The target is an NAD(P)-dependent oxidoreductase from Hyphomicrobiales: MKIALVGATGKAGSRVLQELLGRRHTVTAIVRHPENVPAHERVTAKGTDGSQASLADAMKDHDAVVSSVRFVDLAPEVLVPAVQASGVKRYVVVGGAGSLLHPDGVQEVDHPDFPDFAKPNSRRGGDLLDLLKATTDLDWTFISPPRAFIAGERTGQFRYGKDHMLLTAEGKPTSISFEDFALALADEIEMPRYVRQRFTIGY

The starting binder was a nanobody, numbered here sequentially along its chain: EVQLVESGGGLVQTGDSLRLSCAASGSIASKYPIAWFRQAPGKQRELVARVSSGGGTSYADFAKVRFTISRDTAKQTVYLQMSSLRPEDTAVYYCAVLYGAEDYWGQGTQVTVSS

Computed backbone of the complex, before any changes:
Amino acid sequence: MKIALVGATGKAGSRVLQELLGRRHTVTAIVRHPENVPAHERVTAKGTDGSQASLADAMKDHDAVVSSVRFVDLAPEVLVPAVQASGVKRYVVVGGAGSLLHPDGVQEVDHPDFPDFAKPNSRRGGDLLDLLKATTDLDWTFISPPRAFIAGERTGQFRYGKDHMLLTAEGKPTSISFEDFALALADEIEMPRYVRQRFTIGY
Amino acid sequence: EVQLVESGGGLVQTGDSLRLSCAASGSIASKYPIAWFRQAPGKQRELVARVSSGGGTSYADFAKVRFTISRDTAKQTVYLQMSSLRPEDTAVYYCAVLYGAEDYWGQGTQVTVSS
């Protein structure tokens, strides 16, 4: 497939890029600093200033768009219209954990324990999910990591969930590696199961 | 308001040991991964060590032998014990809490190692 990947040099984005190339997809890496994109025969690096027009132009003529961005650095109100203006219908998001539900039905970002420093980015991630739900013209998928989303191993062994956070046997929130997250994202690209849905993964 | 405050930096000599402290308000150090990063002049910030909320640790290759990360949940404090310091360890050391793929940093503490 031909994939437009926004944020290809970020923590999760670099693992998404690696997984897609390992599966022999062709990737356009859309980043602010294209000189930082690793050289590869199936990778095209494109720079962006983050404007809707720049993003939409870079996204055109692809089978899918994937974004892996800080939600405070690239606003949902710019990103979603850029995807719409590109004409690409399939949009898969490296999402956030803030809109996942605790067992009591309260969103993670609204939970009393939620750290104030994470609220700005986490709320913007929830705003992106809300904008996607309001669309009628995108085949979107929003993949929420658990709160512990870090570098690790590509194991292929993890659970799927929907709107509730996944819990360990001890009742605590789980984790996922960037590498296993990239595996789940690439699987969703190749064999869509959650079109116009949010799902989560974790150990 | 929740804050991360680094302390314990300073000027030391080659071969010295130094312990950095990261004081976290609330229950941050027991609920989220905490990491130490460093940034030397003219270089990008790099991970030094990380401790998970469950207590598991990981280290950058350069830190595995000489540095130890630890956590005191009663004090909500994460430590970086550095031994056999070298001039190459001169950097600003940042404590960070990790939420999602995001790093949230303190102001940093300077460590300078003289020959």
């Amino acid at each position: 497939m031909k994939i437009a990947l926004v944020g290809a040099t970020g923590k999760a984005g670099s693992r998404v890029l690696q997984e897609l190339l390992g599966r022999r997809h062709t990737v356009t890496a859309i980043v602010r600093h294209p000189e930082n994109v690793p050289a590869h025969e199936r990778v095209t690096a494109k720079g962006t200033d983050g404007s809707q027009a720049s993003l939409a132009d870079a996204m055109k003529d692809h089978d899918a768009v994937v974004s892996s961005v800080r939600f405070v650095d690239l606003a949902p109100e710019v990103l979603v219209p850029a995807v719409q203006a590109s004409g690409v219908k399939r949009y898969v998001v490296v999402g956030g954990a803030g809109s996942l539900l605790h067992p009591d039905g309260v969103q993670e970002v609204d939970h009393p324990d939620f750290p104030d420093f994470a609220k700005p980015n986490s709320r913007r991630g929830g705003d992106l999910l809300d904008l996607l739900k309001a669309t009628t013209d995108l085949d979107w998928t929003f993949i929420s990591p658990p709160r512990a989303f870090i570098a690790g191993e590509r194991t292929g062994q993890f659970r799927y969930g929907k709107d509730h956070m996944l819990l360990t046997a001890e009742g605590k929130p789980t984790s996922i590696s960037f590498e296993d997250f990239a595996l789940a994202l690439a699987d969703e690209i190749e064999m869509p199961r959650y079109v116009r849905q949010r799902f989560t993964i974790g150990y | 308001e929740v804050q991360l405050v680094e302390s314990g930096g300073g000027l030391v000599q080659t071969g010295d040991s130094l312990r950095l402290s990261c004081a976290a308000s609330g229950s941050i150090a027991s609920k989220y991964p905490i990491a130490w990063f460093r940034q030397a002049p003219g270089k990008q910030r790099e991970l030094v060590a990380r401790v998970s909320s469950g207590g598991g640790t990981s280290y950058a290759d350069f830190a595995k032998v000489r540095f130890t990360i630890s956590r005191d949940t009663a004090k909500q404090t994460v430590y970086l014990q550095m031994s056999s310091l070298r001039p190459e360890d001169t950097a600003v050391y940042y404590c960070a809490v990790l939420y999602g793929a995001e790093d949230y940093w303190g102001q940093g503490t300077q460590v300078t190692v003289s020959s």

The site included a stretch of the target from E108 to N121, with acidic D113 and hydrophobic F114, P115 and F117. Nearby lay basic K11, R70 and R147 and aromatic F149 and F178. The nanobody met this surface mainly through CDR1 and CDR3. All structures and outcomes here were computed, and none was confirmed by experiment.

The first candidate, G100R+A101G in CDR3, was probably a much worse binder than the starting design. G100 had made a backbone hydrogen bond with the target's R147, while A101 had bonded through its backbone to K11 and rested against F149 and F178. The variant could not be placed reliably. Arginine may have been unwelcome among basic neighbours, and glycine may have loosened the loop.

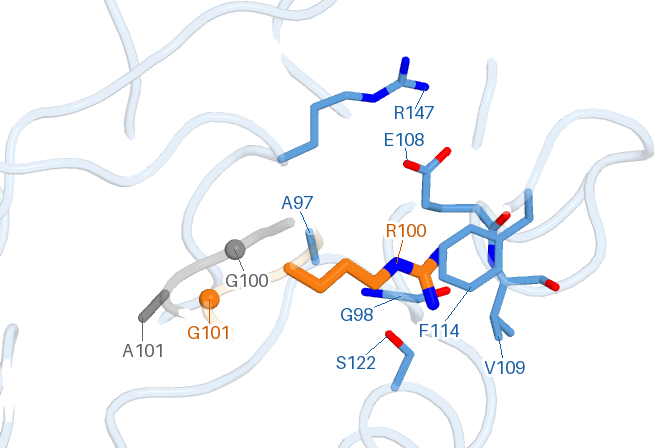
G100R+A101G overlaid on the earlier pose near target E108, F114 and R147, with old side chains gray, new ones orange and target residues blue. Throughout, dashed lines are the polar contacts of just the one model drawn; the text follows the consensus of the predictions, so the two can differ.

V97I+A101S reduced predicted engagement with the target. V97 had touched the target's F117, and isoleucine added bulk there, while serine brought a hydroxyl to the position beside F149 and F178. With no dependable pose, the cause remained unclear.

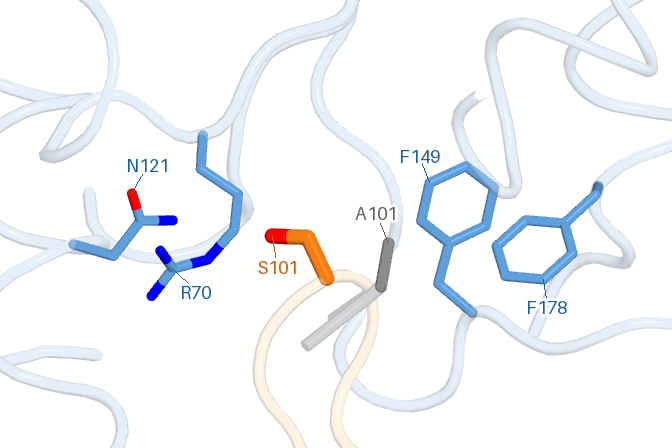
A101S with target R70, N121, F149 and F178.

D103E pushed predicted binding upward and became the incumbent, the best design so far. Both acids at this CDR3 position formed a salt bridge with the target's K11, but glutamate is one carbon longer. That reach may have let the loops settle better: binder Y32 gained a hydrogen bond to the backbone of target D113, and Y99 now touched P115, although some packing elsewhere was lost.

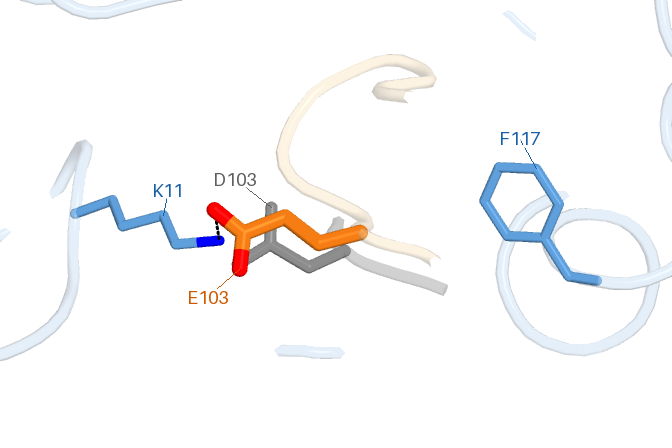
D103E with target K11 and F117.

The binder with E102M+Y104G was predicted to outbind the incumbent, and both CDR3 mutations were kept. E102 had formed a salt bridge with the target's R70 and a hydrogen bond to N121. Methionine gave these up and lay against A118 and N121, while G104 barely grazed the F117 that tyrosine had packed against. A flexible, nonpolar side chain may suit that helical surface, though the two mutations were not separated.

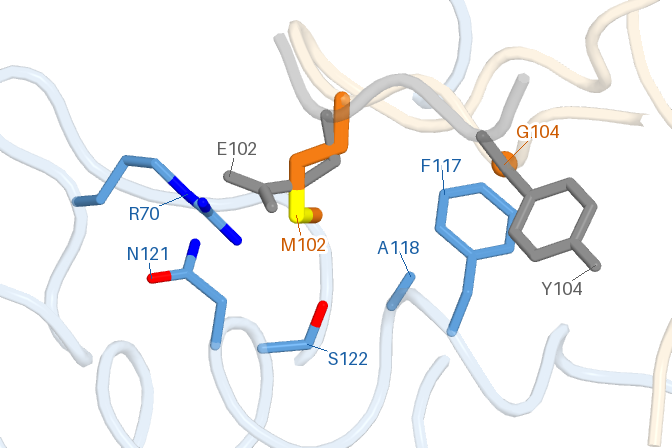
E102M+Y104G with target R70, F117, A118 and N121.

The affinity of Y32N+E103D was estimated to be far below the incumbent's, and no convincing pose emerged. In CDR1, Y32 had packed against the target's P115 and R147 and hydrogen-bonded to the D113 backbone, a span asparagine is probably too short to cover. E103D also undid the earlier gain, so both could have contributed.

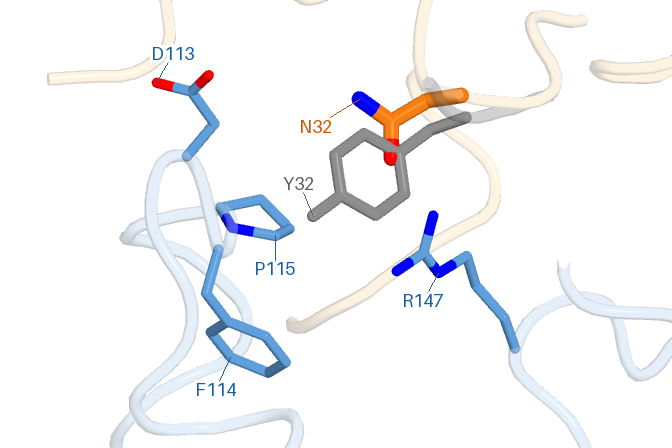
Y32N overlaid on the earlier pose near target D113, F114, P115 and R147.

With K31Q+Y99D, the complex was expected to form less readily. K31 in CDR1 had formed a salt bridge with the target's D113. Y99 in CDR3 had hydrogen-bonded to E108 and nestled among F114, P115, F117, A118 and R147. The binder moved to a different pose, where Q31 found no steady partner and D99 only brushed L101, Q107 and K133. A small acid was plausibly a poor match for a largely hydrophobic pocket beside E108.

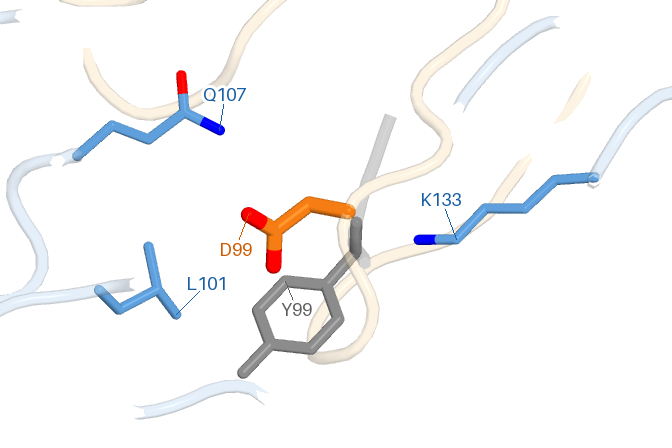
Y99D with target L101, Q107 and K133, the old binder overlaid on the new pose.

K31G+M102W was probably a much weaker binder and had no reliable pose. Glycine removed the charge that paired with the target's D113, and tryptophan put a rigid double ring where methionine had fitted against A118 and N121. Lost attraction, crowding or both could have been responsible.

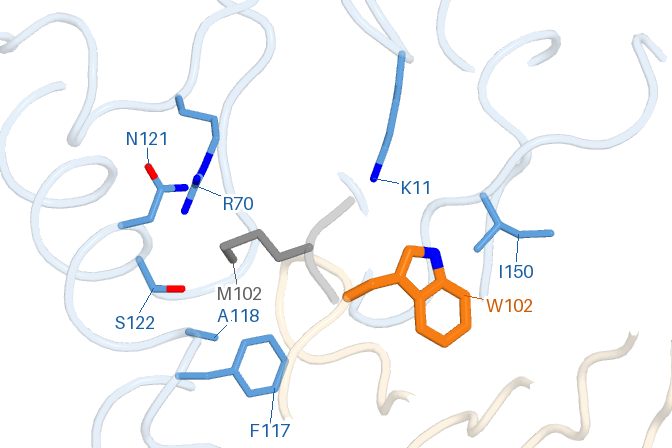
M102W overlaid on the earlier pose near target R70, F117, A118 and N121.

G100E+A101D improved predicted engagement, and the pair was carried forward. E100 kept the backbone bond with the target's R147, added packing against G96, A97 and P145, and hydrogen-bonded to the A97 backbone. D101 kept the backbone bond to K11 and the contact with F178, touched F149, and gained a salt bridge and a backbone bond with R70. Acids seemed to complement this basic patch, with D101 supplying a charge partner that R70 had lost with E102M. Neither mutation was tried alone.

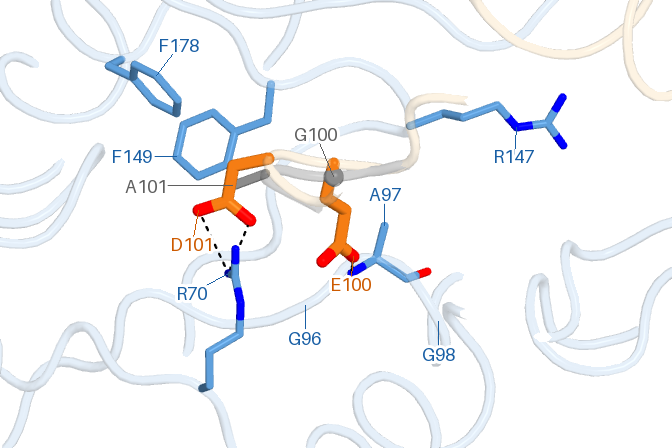
G100E+A101D with target R70, G96, A97, R147, F149 and F178.

Y32I sent predicted binding sharply downward. Isoleucine held none of tyrosine's contacts with the target's D113, P115 and R147. The pose shifted, and binder Q3 and K31 lost their hydrogen bonds to the target's backbone. As a lone mutation, it suggested that hydrophobicity was not enough at position 32.

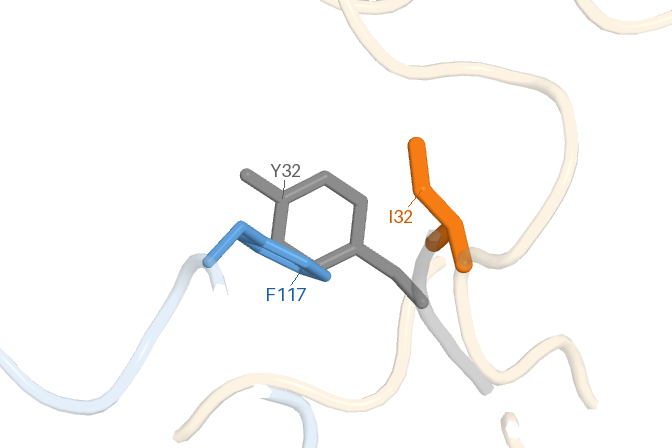
Y32I with target F117, the old binder overlaid on the new pose.

The binder with Y32F+Y99N was predicted to fall far short of the incumbent and could not be docked with confidence. Phenylalanine kept the ring at 32 but lacked the hydroxyl to bond with the target's D113 backbone. Asparagine removed the ring at 99 that had filled the space by F114 and F117. The damage could not be assigned to either alone.

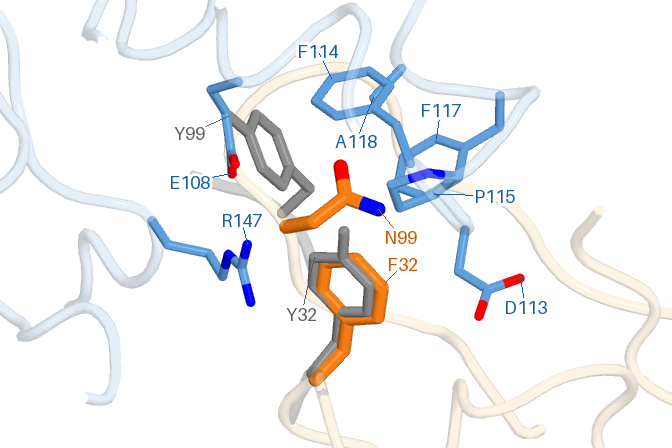
Y32F+Y99N overlaid on the earlier pose near target E108, D113, F114, P115 and R147.

The estimated affinity of P33L+G104Y was close to the incumbent's, and it was not adopted. P33 in CDR1 had made no steady contact, whereas leucine reached the target's I150, and the restored Y104 packed against F117 again. These gains may have been offset by the loss of the Q3 and K31 bonds to the target's backbone.

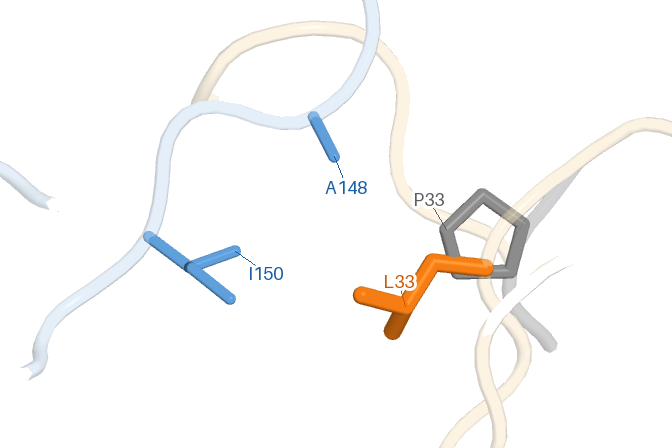
P33L with target A148 and I150.

With Y99F+G104S, the complex was predicted to form less readily. F99 kept much of tyrosine's packing but lost the hydrogen bond to the target's E108 and the contact with P115. S104 touched F117, and binder Y32 now bonded to E108. Since position 104 had tolerated both glycine and tyrosine, the missing hydroxyl at 99 was the likelier cause, though it was not isolated.

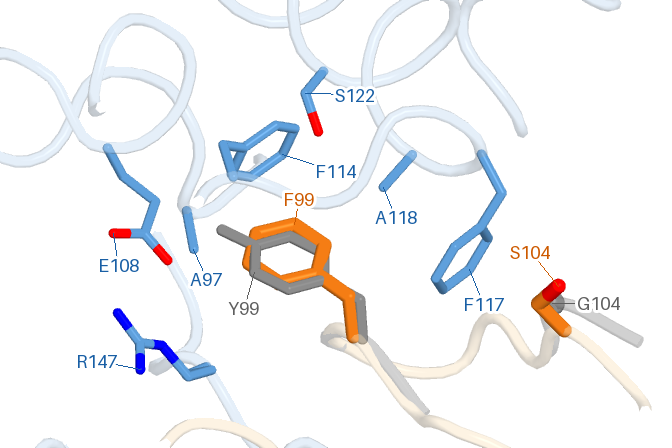
Y99F+G104S with target E108, F114, F117, A118 and R147.

Y32K was probably a far poorer binder. The tyrosine contacts with the target's D113, P115 and R147 vanished, and lysine found no stable partner in the different pose that resulted. Despite the acidic D113 nearby, a positive charge apparently could not replace the ring and hydroxyl.

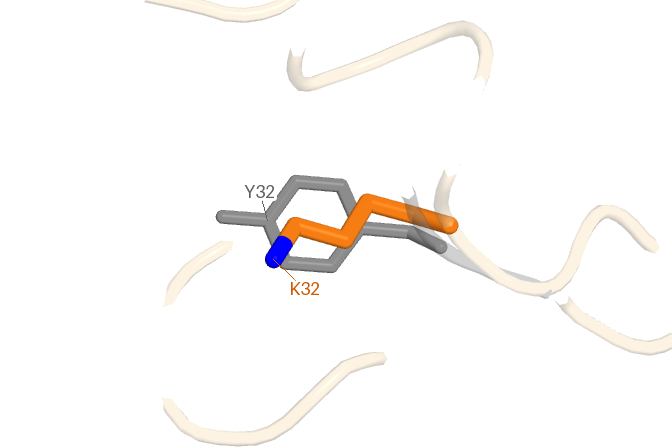
Y32K, with the old binder overlaid on the new pose and no target residue near enough to draw.

Y32R greatly reduced predicted engagement. The binder again took a different pose, with arginine only grazing the target's G105. Arginine offers a flat group and hydrogen bond donors, but its charge may have been a liability beside the target's R147.

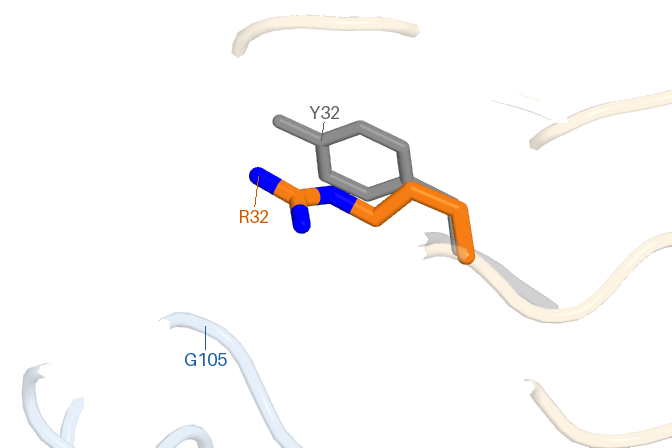
Y32R with target G105, the old binder overlaid on the new pose.

P33L alone left predicted binding about where it was, and the incumbent stayed. Leucine made only glancing contact with the target's A148 and I150, where proline had held none. This position appeared to sit at the rim, with room for a larger side chain but little to gain from it.

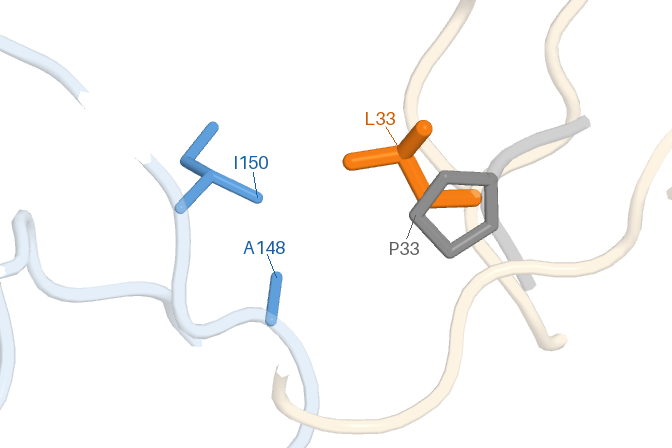
P33L alone, with target A148 and I150.

The best design overall carried G100E+A101D+E102M+D103E+Y104G, all in CDR3. It was predicted to bind far better than the start, with a confidently modelled interface: EVQLVESGGGLVQTGDSLRLSCAASGSIASKYPIAWFRQAPGKQRELVARVSSGGGTSYADFAKVRFTISRDTAKQTVYLQMSSLRPEDTAVYYCAVLYEDMEGWGQGTQVTVSS

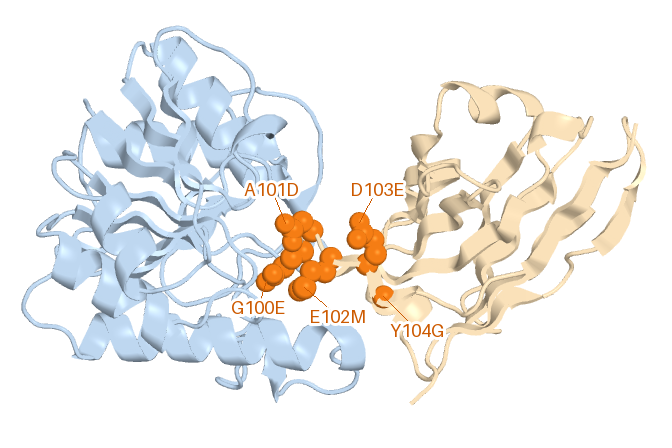
The whole final complex, with the target pale blue, the binder pale orange and side chains that differ from the start as orange spheres.

Against this target, the predictions favor tyrosines at binder positions 32 and 99. Y32 packs against the target's P115 and R147 and bonds to the D113 backbone, while Y99 sits among F114, F117 and A118 and bonds to E108. Every candidate that replaced either fared worse, with the clearest evidence at 32, where isoleucine, lysine and arginine each did so alone.

The predictions also favor an acidic CDR3 facing the target's basic patch: E100 by A97 and R147, D101 paired with R70, and glutamate over aspartate at 103 for K11. Flexible methionine fits at 102, and K31 is worth keeping opposite D113, although it was only changed alongside other mutations. Positions 33 and 104 look more forgiving. Beyond losing either tyrosine, the changes to avoid are arginine at 100, glycine or serine at 101, tryptophan at 102 and isoleucine at 97, with the caveat that each was seen only as part of a pair.